The target, a bacterial plasmid stabilization protein, poses a problem of mixed chemistry: charged and nonpolar side chains lie close together on its helices, beside an exposed strand edge. A binder must cover this surface while compensating the polar groups it takes away from water.

Target sequence: MYKVFPHKKAVKYYESLDDKTARRINKAIDAISRNPLEGLHIKRLRGTHGGKYRYAVGDLRIVYRVNSEEKTVLIEAIGPRGDIYK

Starting nanobody: QVQLVESGGGVVQPGRSLRLSCAASGSNFRLLVMGWYRQAPGKQRELVASIDIGSGSTNYADSVKGRFTISRDNSKNTMYLQMNSLKPEDTAVYYCYALAEILKNEKNSLPFHYWGQGTQVTVSS

Modelled complex:
């Protein structure tokens, strides 16, 4: 499994969610920790966001980076798909 | 959110002792595991010692068994590493680490890993 580290703003957003949505994020983070590189909800980002991945949870996105050598994931942001890439 | 701050590093002669401290601070969190990694120049970060907060179980790298002791203050979110019989190969930056649950509420929490900024330990004659 990968060690998952959070950016401060991702934690802040998580704390603002309702309980149902928070449980969906919990499952998504667990899935990312088990396989951050591939999955139905996972896409590798391109362009100015190259080197990052996103995990889709309904209208929300989890944006993260992966270090495969260290087996670590940095959760950079959680938020609505329209705002998360800014 | 959790911050980890290490202290207690320094320069010492072989055979001497140092005690490292790590304080965890922040809001709405519960510690699950705390421990120490170290990283020498040009090497990968390696586990030195860890303690499970709930059970008190400890784990040590073979290279430090019998010389290093991890402990915590029961009244604080503070962990210690007592390092005895220091050797030149113990020279490294020592990082506190933690596994902590971010507590949204009693029913929802999410575990994350955290690093401290590191404290230098140098063992040389």
């Amino acid at each position: 499994m990968y060690k998952v580290f959070p950016h401060k703003k991702a934690v802040k957003y998580y704390e603002s969610l309702d309980d149902k949505t928070a449980r969906r994020i919990n499952k998504a983070i667990d899935a990312i920790s088990r396989n951050p590189l591939e999955g139905l909800h996972i896409k590798r980002l391109r362009g100015t966001h190259g080197g990052k991945y996103r995990y889709a949870v309904g209208d929300l996105r989890i944006v993260y980076r992966v270090n495969s050598e260290e087996k670590t994931v940095l959760i950079e942001a959680i938020g609505p798909r329209g705002d998360i890439y800014k | 959110q959790v911050q980890l701050v290490e202290s207690g590093g320094g320069v010492v002669q072989p055979g001497r002792s140092l005690r490292l401290s790590c304080a965890a601070s922040g809001s709405n969190f519960r510690l699950l595991v705390m421990g120490w990694y170290r990283q020498a120049p040009g090497k990968q970060r390696e586990l030195v010692a860890s303690i499970d907060i709930g059970s008190g179980s400890t784990n040590y790298a073979d290279s430090v068994k019998g010389r290093f002791t991890i402990s915590r203050d029961n009244s604080k979110n503070t962990m210690y590493l007592q390092m005895n019989s220091l050797k030149p190969e113990d020279t490294a930056v020592y990082y506190c680490y933690a596994l902590a649950e971010i507590l949204k509420n009693e029913k929802n929490s999410l575990p994350f890993h955290y690093w401290g900024q590191g404290t230098q330990v140098t063992v040389s004659s």

Nanobody numbering is sequential along the chain, and its CDR3 loop supplies most of the starting contacts. All structures and binding effects here are model predictions, and experiments could show otherwise. Each variant is compared with the baseline, the best design so far.

## Variant 1: positions 107 and 108

Arginine goes in place of Lys107, which has no steady target contact, and proline in place of Asn108, which hydrogen-bonds to target Asp19 and touches Ala22. Predicted affinity decreases sharply. No reliable binding pose emerges. Proline may distort the loop, but the two replacements cannot be separated here.

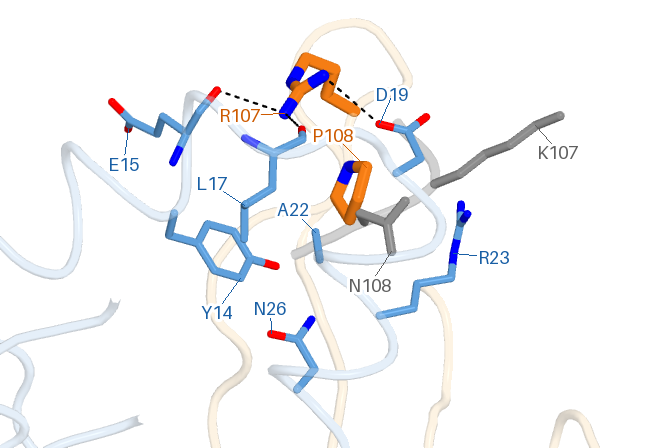
Arg107 and Pro108 near target Asp19 and Ala22, with old side chains gray, new ones orange and target residues blue. Throughout, dashed lines are the polar contacts of just the one model drawn; the discussion ignores those that don't recur across predictions.

## Variant 2: position 114

Histidine goes in place of Tyr114, which rests against target Pro6. The variant comes out far behind in the prediction. Histidine still touches Pro6, while the binder's Ile102 loses target Val11 and Glu15. The smaller, more polar ring may cover proline less well, though the contacts do not clearly explain so large a drop.

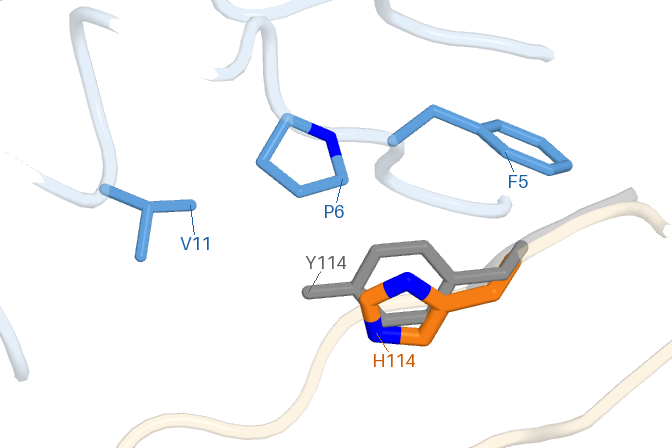
Histidine in place of Tyr114, near target Phe5, Pro6 and Val11.

## Variant 3: position 108

Leucine goes in place of Asn108, the residue contacting target Asp19 and Ala22. Predicted affinity increases, and this becomes the baseline. Leucine gives up the hydrogen bond and lies against Asp19 and Arg23, while the binder's Lys104 gains a hydrogen bond to the backbone of target Glu15. Charged residues have carbon stems, and covering these plausibly outweighs an exposed hydrogen bond.

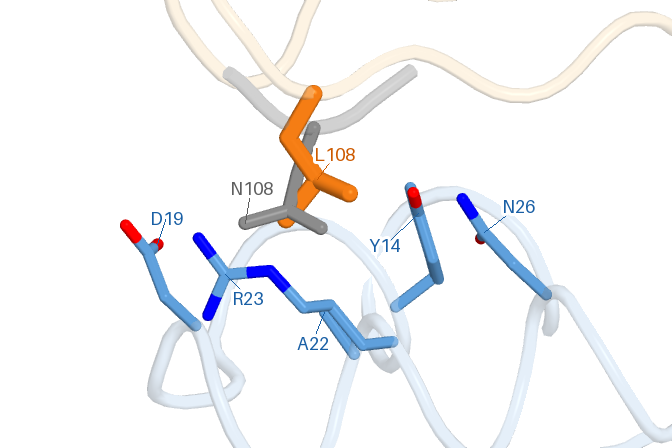
Leucine in place of Asn108, near target Asp19, Ala22 and Arg23.

## Variant 4: position 114

Isoleucine goes in place of Tyr114, the ring on target Pro6. The replacement is computed to be strongly unfavorable. Isoleucine leaves Pro6 and only grazes target Phe5. The binder's Lys104 also loses its salt bridge to Asp19, and its Phe112 loses Val4. Nonpolar character alone seems insufficient without tyrosine's broad face.

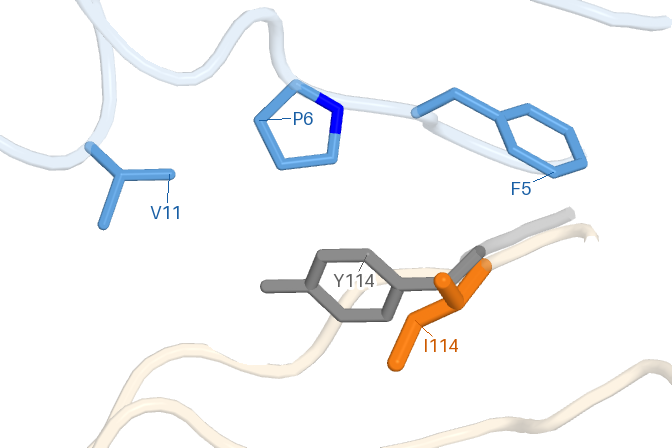
Isoleucine in place of Tyr114, near target Phe5 and Pro6.

## Variant 5: position 104

Valine goes in place of Lys104. The lysine lies against target Tyr14, Glu15, Leu17 and Ala22, hydrogen-bonds to the Glu15 and Leu17 backbones, and forms a salt bridge with Asp19. Predicted affinity decreases steeply, and the model cannot place the binder reliably. Valine presumably lacks both the reach and the charge for this site.

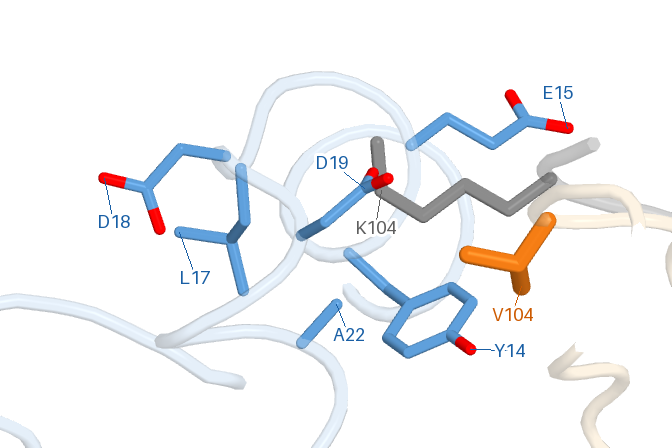
Valine in place of Lys104, overlaid on the baseline pose near target Tyr14, Leu17 and Asp19.

## Variant 6: positions 110 and 112

Tryptophan goes in place of Leu110, which touches target Tyr14, Asn26 and Ile29, and leucine in place of Phe112, which touches Val4 and Pro6. The pair comes out well behind in the prediction, with no dependable pose. Tryptophan may crowd its site, leucine may underfill its own, or both.

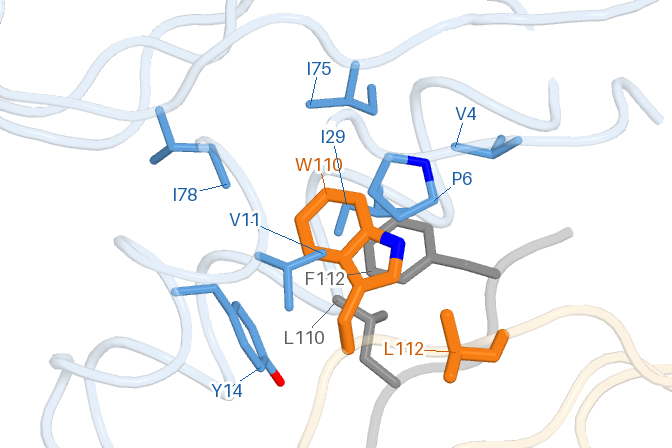
Trp110 and Leu112 near target Val4, Pro6, Tyr14 and Ile29.

## Variant 7: position 104

Glycine goes in place of Lys104, the partner of target Asp19 and the nearby backbone. This is computed to be highly unfavorable, and the pose is uncertain. Glycine removes the entire side chain and may also loosen the loop.

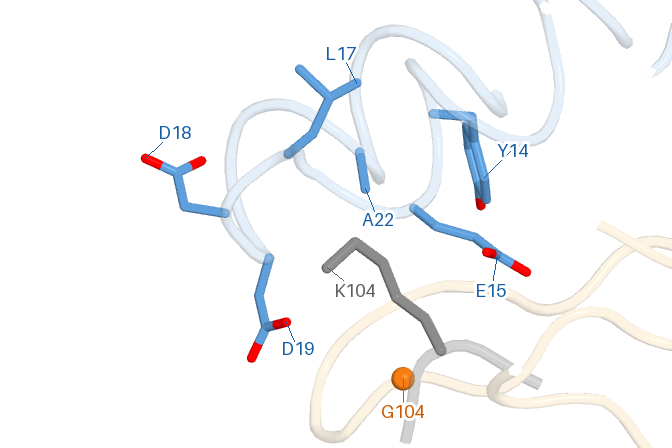
Glycine in place of Lys104, near target Glu15, Leu17 and Asp19.

## Variant 8: position 102

Aspartate goes in place of Ile102, which contacts target Val11 and Glu15. A large decrease in predicted affinity follows, without a trustworthy pose. A carboxylate would likely repel Glu15 and be a poor neighbor for nonpolar Val11.

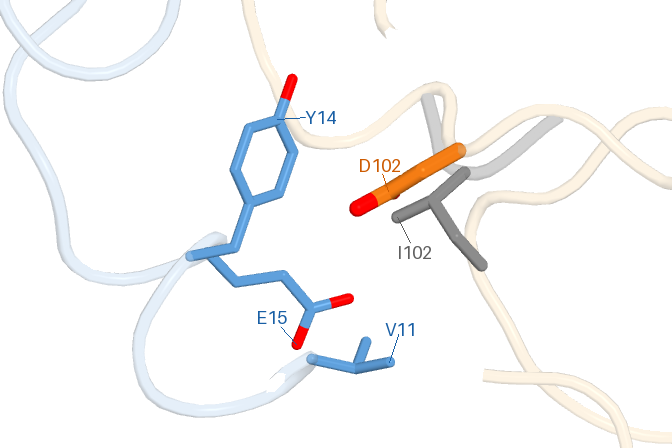
Aspartate in place of Ile102, overlaid on the baseline pose near target Val11 and Glu15.

## Variant 9: position 108

Proline goes in place of Leu108, which lies against target Asp19 and Arg23. The prediction puts this variant far behind and settles on no firm pose. Proline restricts the backbone and removes its amide hydrogen, which probably disrupts the loop. It could also account for variant 1, leaving the effect of Arg107 unknown.

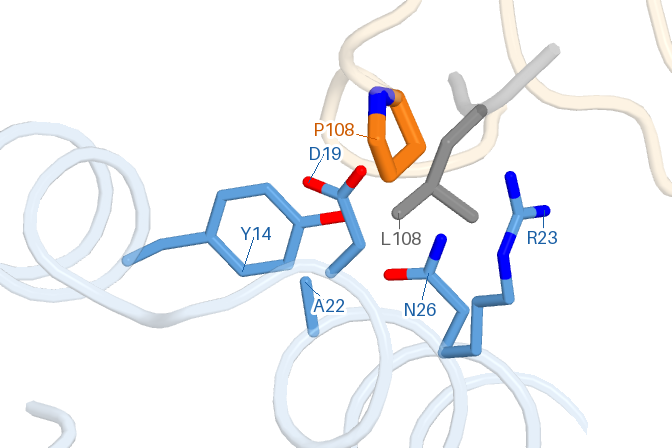
Proline in place of Leu108, near target Asp19 and Arg23.

## Variant 10: position 110

Glutamine goes in place of Leu110, the residue against target Tyr14, Asn26 and Ile29. Predicted affinity decreases greatly, and the binder's placement is unresolved. Glutamine is similar in size, so the likely cost is burying a polar amide on a largely nonpolar patch.

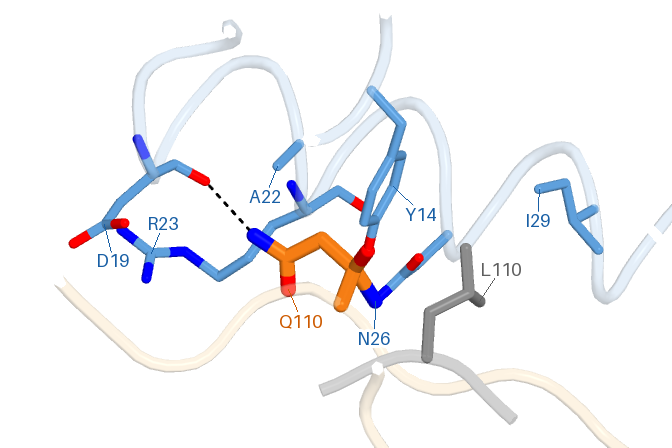
Glutamine in place of Leu110, near target Tyr14, Asn26 and Ile29.

## Variant 11: positions 104 and 114

Arginine goes in place of both Lys104, paired with target Asp19, and Tyr114, resting on Pro6. The combination is computed to be very unfavorable. Arg104 keeps the salt bridge and hydrogen-bonds to the target's Tyr14 and Leu17 backbones. Arg114 hydrogen-bonds to the Pro6 backbone instead of packing there, and the binder's Phe112 loses Val4. Losing Tyr114 could suffice, given variants 2 and 4, so Arg104 cannot be judged alone.

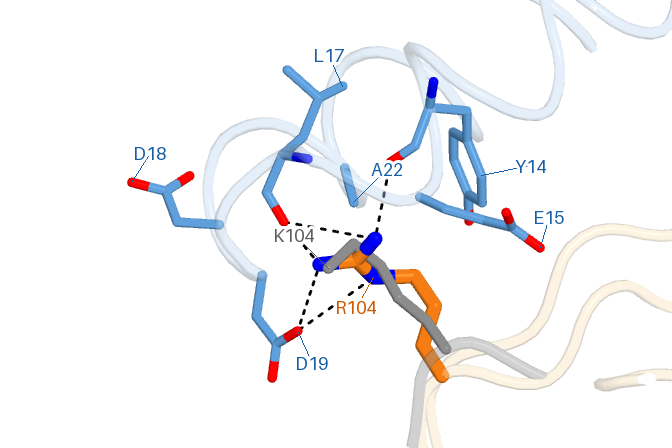
Arginine in place of Lys104, near target Tyr14, Leu17 and Asp19.

## Variant 12: positions 104 and 112

Methionine goes in place of Lys104, which pairs with target Asp19, and isoleucine in place of Phe112, which covers Val4 and Pro6. The variant falls far behind in the prediction and yields no convincing pose. Methionine offers length without charge, and isoleucine lacks the ring. Either loss could matter.

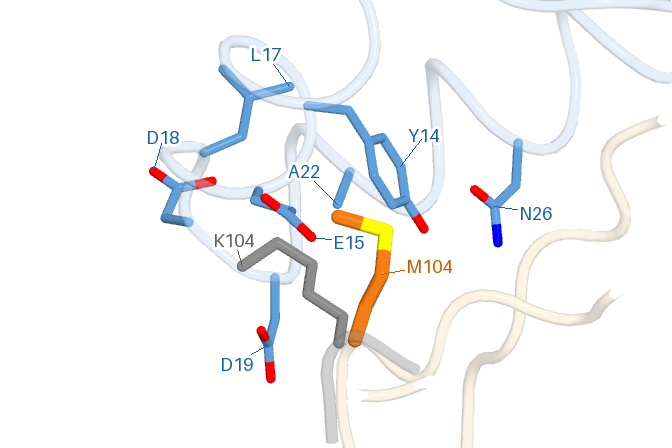
Methionine in place of Lys104, overlaid on the baseline pose near target Leu17 and Asp19.

## Variant 13: positions 108 and 110

Isoleucine goes in place of both Leu108, against target Asp19 and Arg23, and Leu110, against Tyr14, Asn26 and Ile29. The pair comes out ahead in the prediction and becomes the baseline. Ile108 adds target Ala22, and Ile110 keeps the same partners. Meanwhile, the binder's Ile102 loses Val11 and Glu15, and its Lys104 loses the Glu15 backbone bond, so those contacts appear dispensable. Branching nearer the backbone may improve the fit, but neither replacement can take sole credit.

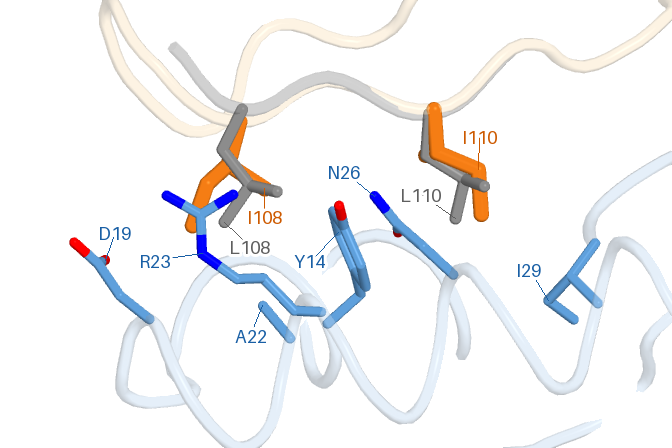
Ile108 and Ile110 near target Tyr14, Asp19, Ala22, Arg23 and Ile29.

## Variant 14: position 105

Histidine goes in place of Asn105, which hydrogen-bonds to target Asp19. Predicted affinity decreases markedly. Histidine keeps that bond and also presses against Asp19, while the binder's framework Gln1 loses target Val11. These small contact changes leave the drop unexplained.

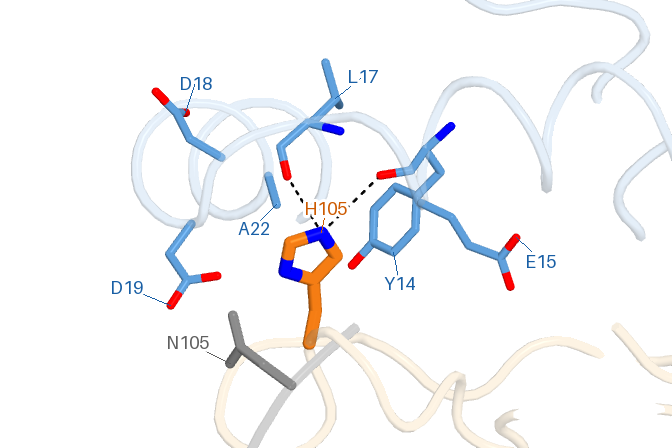
Histidine in place of Asn105, near target Asp18 and Asp19.

## Variant 15: positions 104 and 113

Methionine goes in place of Lys104, bonded to target Leu17 and Asp19, and tyrosine in place of His113, which touches Lys3, Val4 and Phe5 and forms a backbone-to-backbone hydrogen bond with Val4. The result is computed to be heavily unfavorable, with no credible pose. Losing the charge at 104 may be enough, so Tyr113's own effect is unknown.

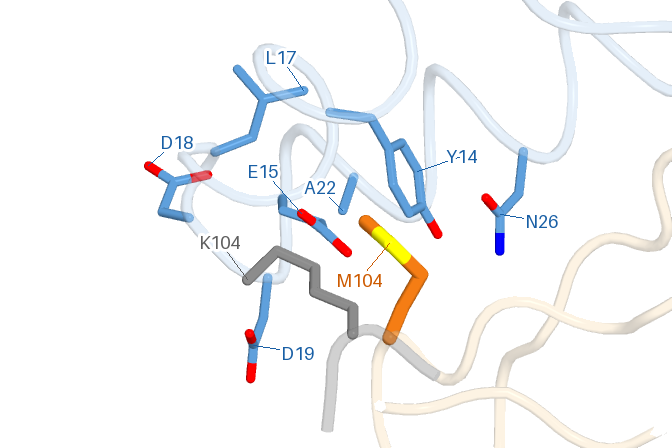
Methionine in place of Lys104, overlaid on the baseline pose near target Tyr14, Leu17 and Asp19.

## Variant 16: position 108

Asparagine goes in place of Ile108, which covers target Asp19, Ala22 and Arg23. This comes out behind in the prediction. Asparagine restores the Asp19 hydrogen bond but loses the packing, while the binder's Ile102 regains target Glu15. As in variant 3, nonpolar coverage seems worth more here than the bond.

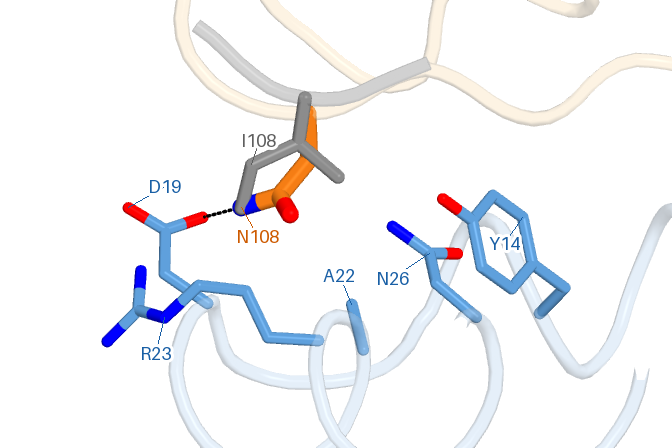
Asparagine in place of Ile108, near target Asp19, Ala22 and Arg23.

## What the target wants

Variant 13 is the best design, with isoleucine in place of the original Asn108 and Leu110. Its modelled interface is confident, and it comes out far ahead of the start in the prediction.

Final sequence: QVQLVESGGGVVQPGRSLRLSCAASGSNFRLLVMGWYRQAPGKQRELVASIDIGSGSTNYADSVKGRFTISRDNSKNTMYLQMNSLKPEDTAVYYCYALAEILKNEKISIPFHYWGQGTQVTVSS

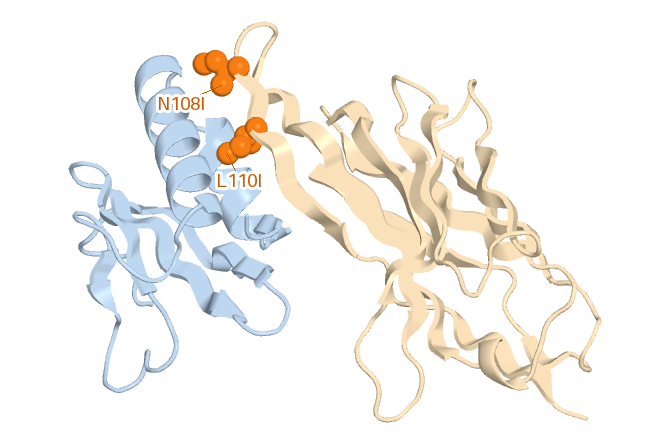
The final complex, with the target pale blue, the binder pale orange and the changed side chains as orange spheres.

Along the target's helices, the predictions favor a long, positive side chain at binder position 104, with lysine reaching Asp19 and the Leu17 backbone, and compact Asn105 also bonding to Asp19. They favor branched nonpolar residues at 108, over Asp19, Ala22 and Arg23, and at 110, against Tyr14, Asn26 and Ile29.

Near the target's first strand, they favor keeping Tyr114 on Pro6. The binder's Phe112 and His113 complete this patch, though both were replaced only alongside other residues.

The predictions argue against uncharged residues at 104, aspartate at 102, histidine at 105, proline at 108, a polar amide at 108 or 110, and histidine or isoleucine at 114.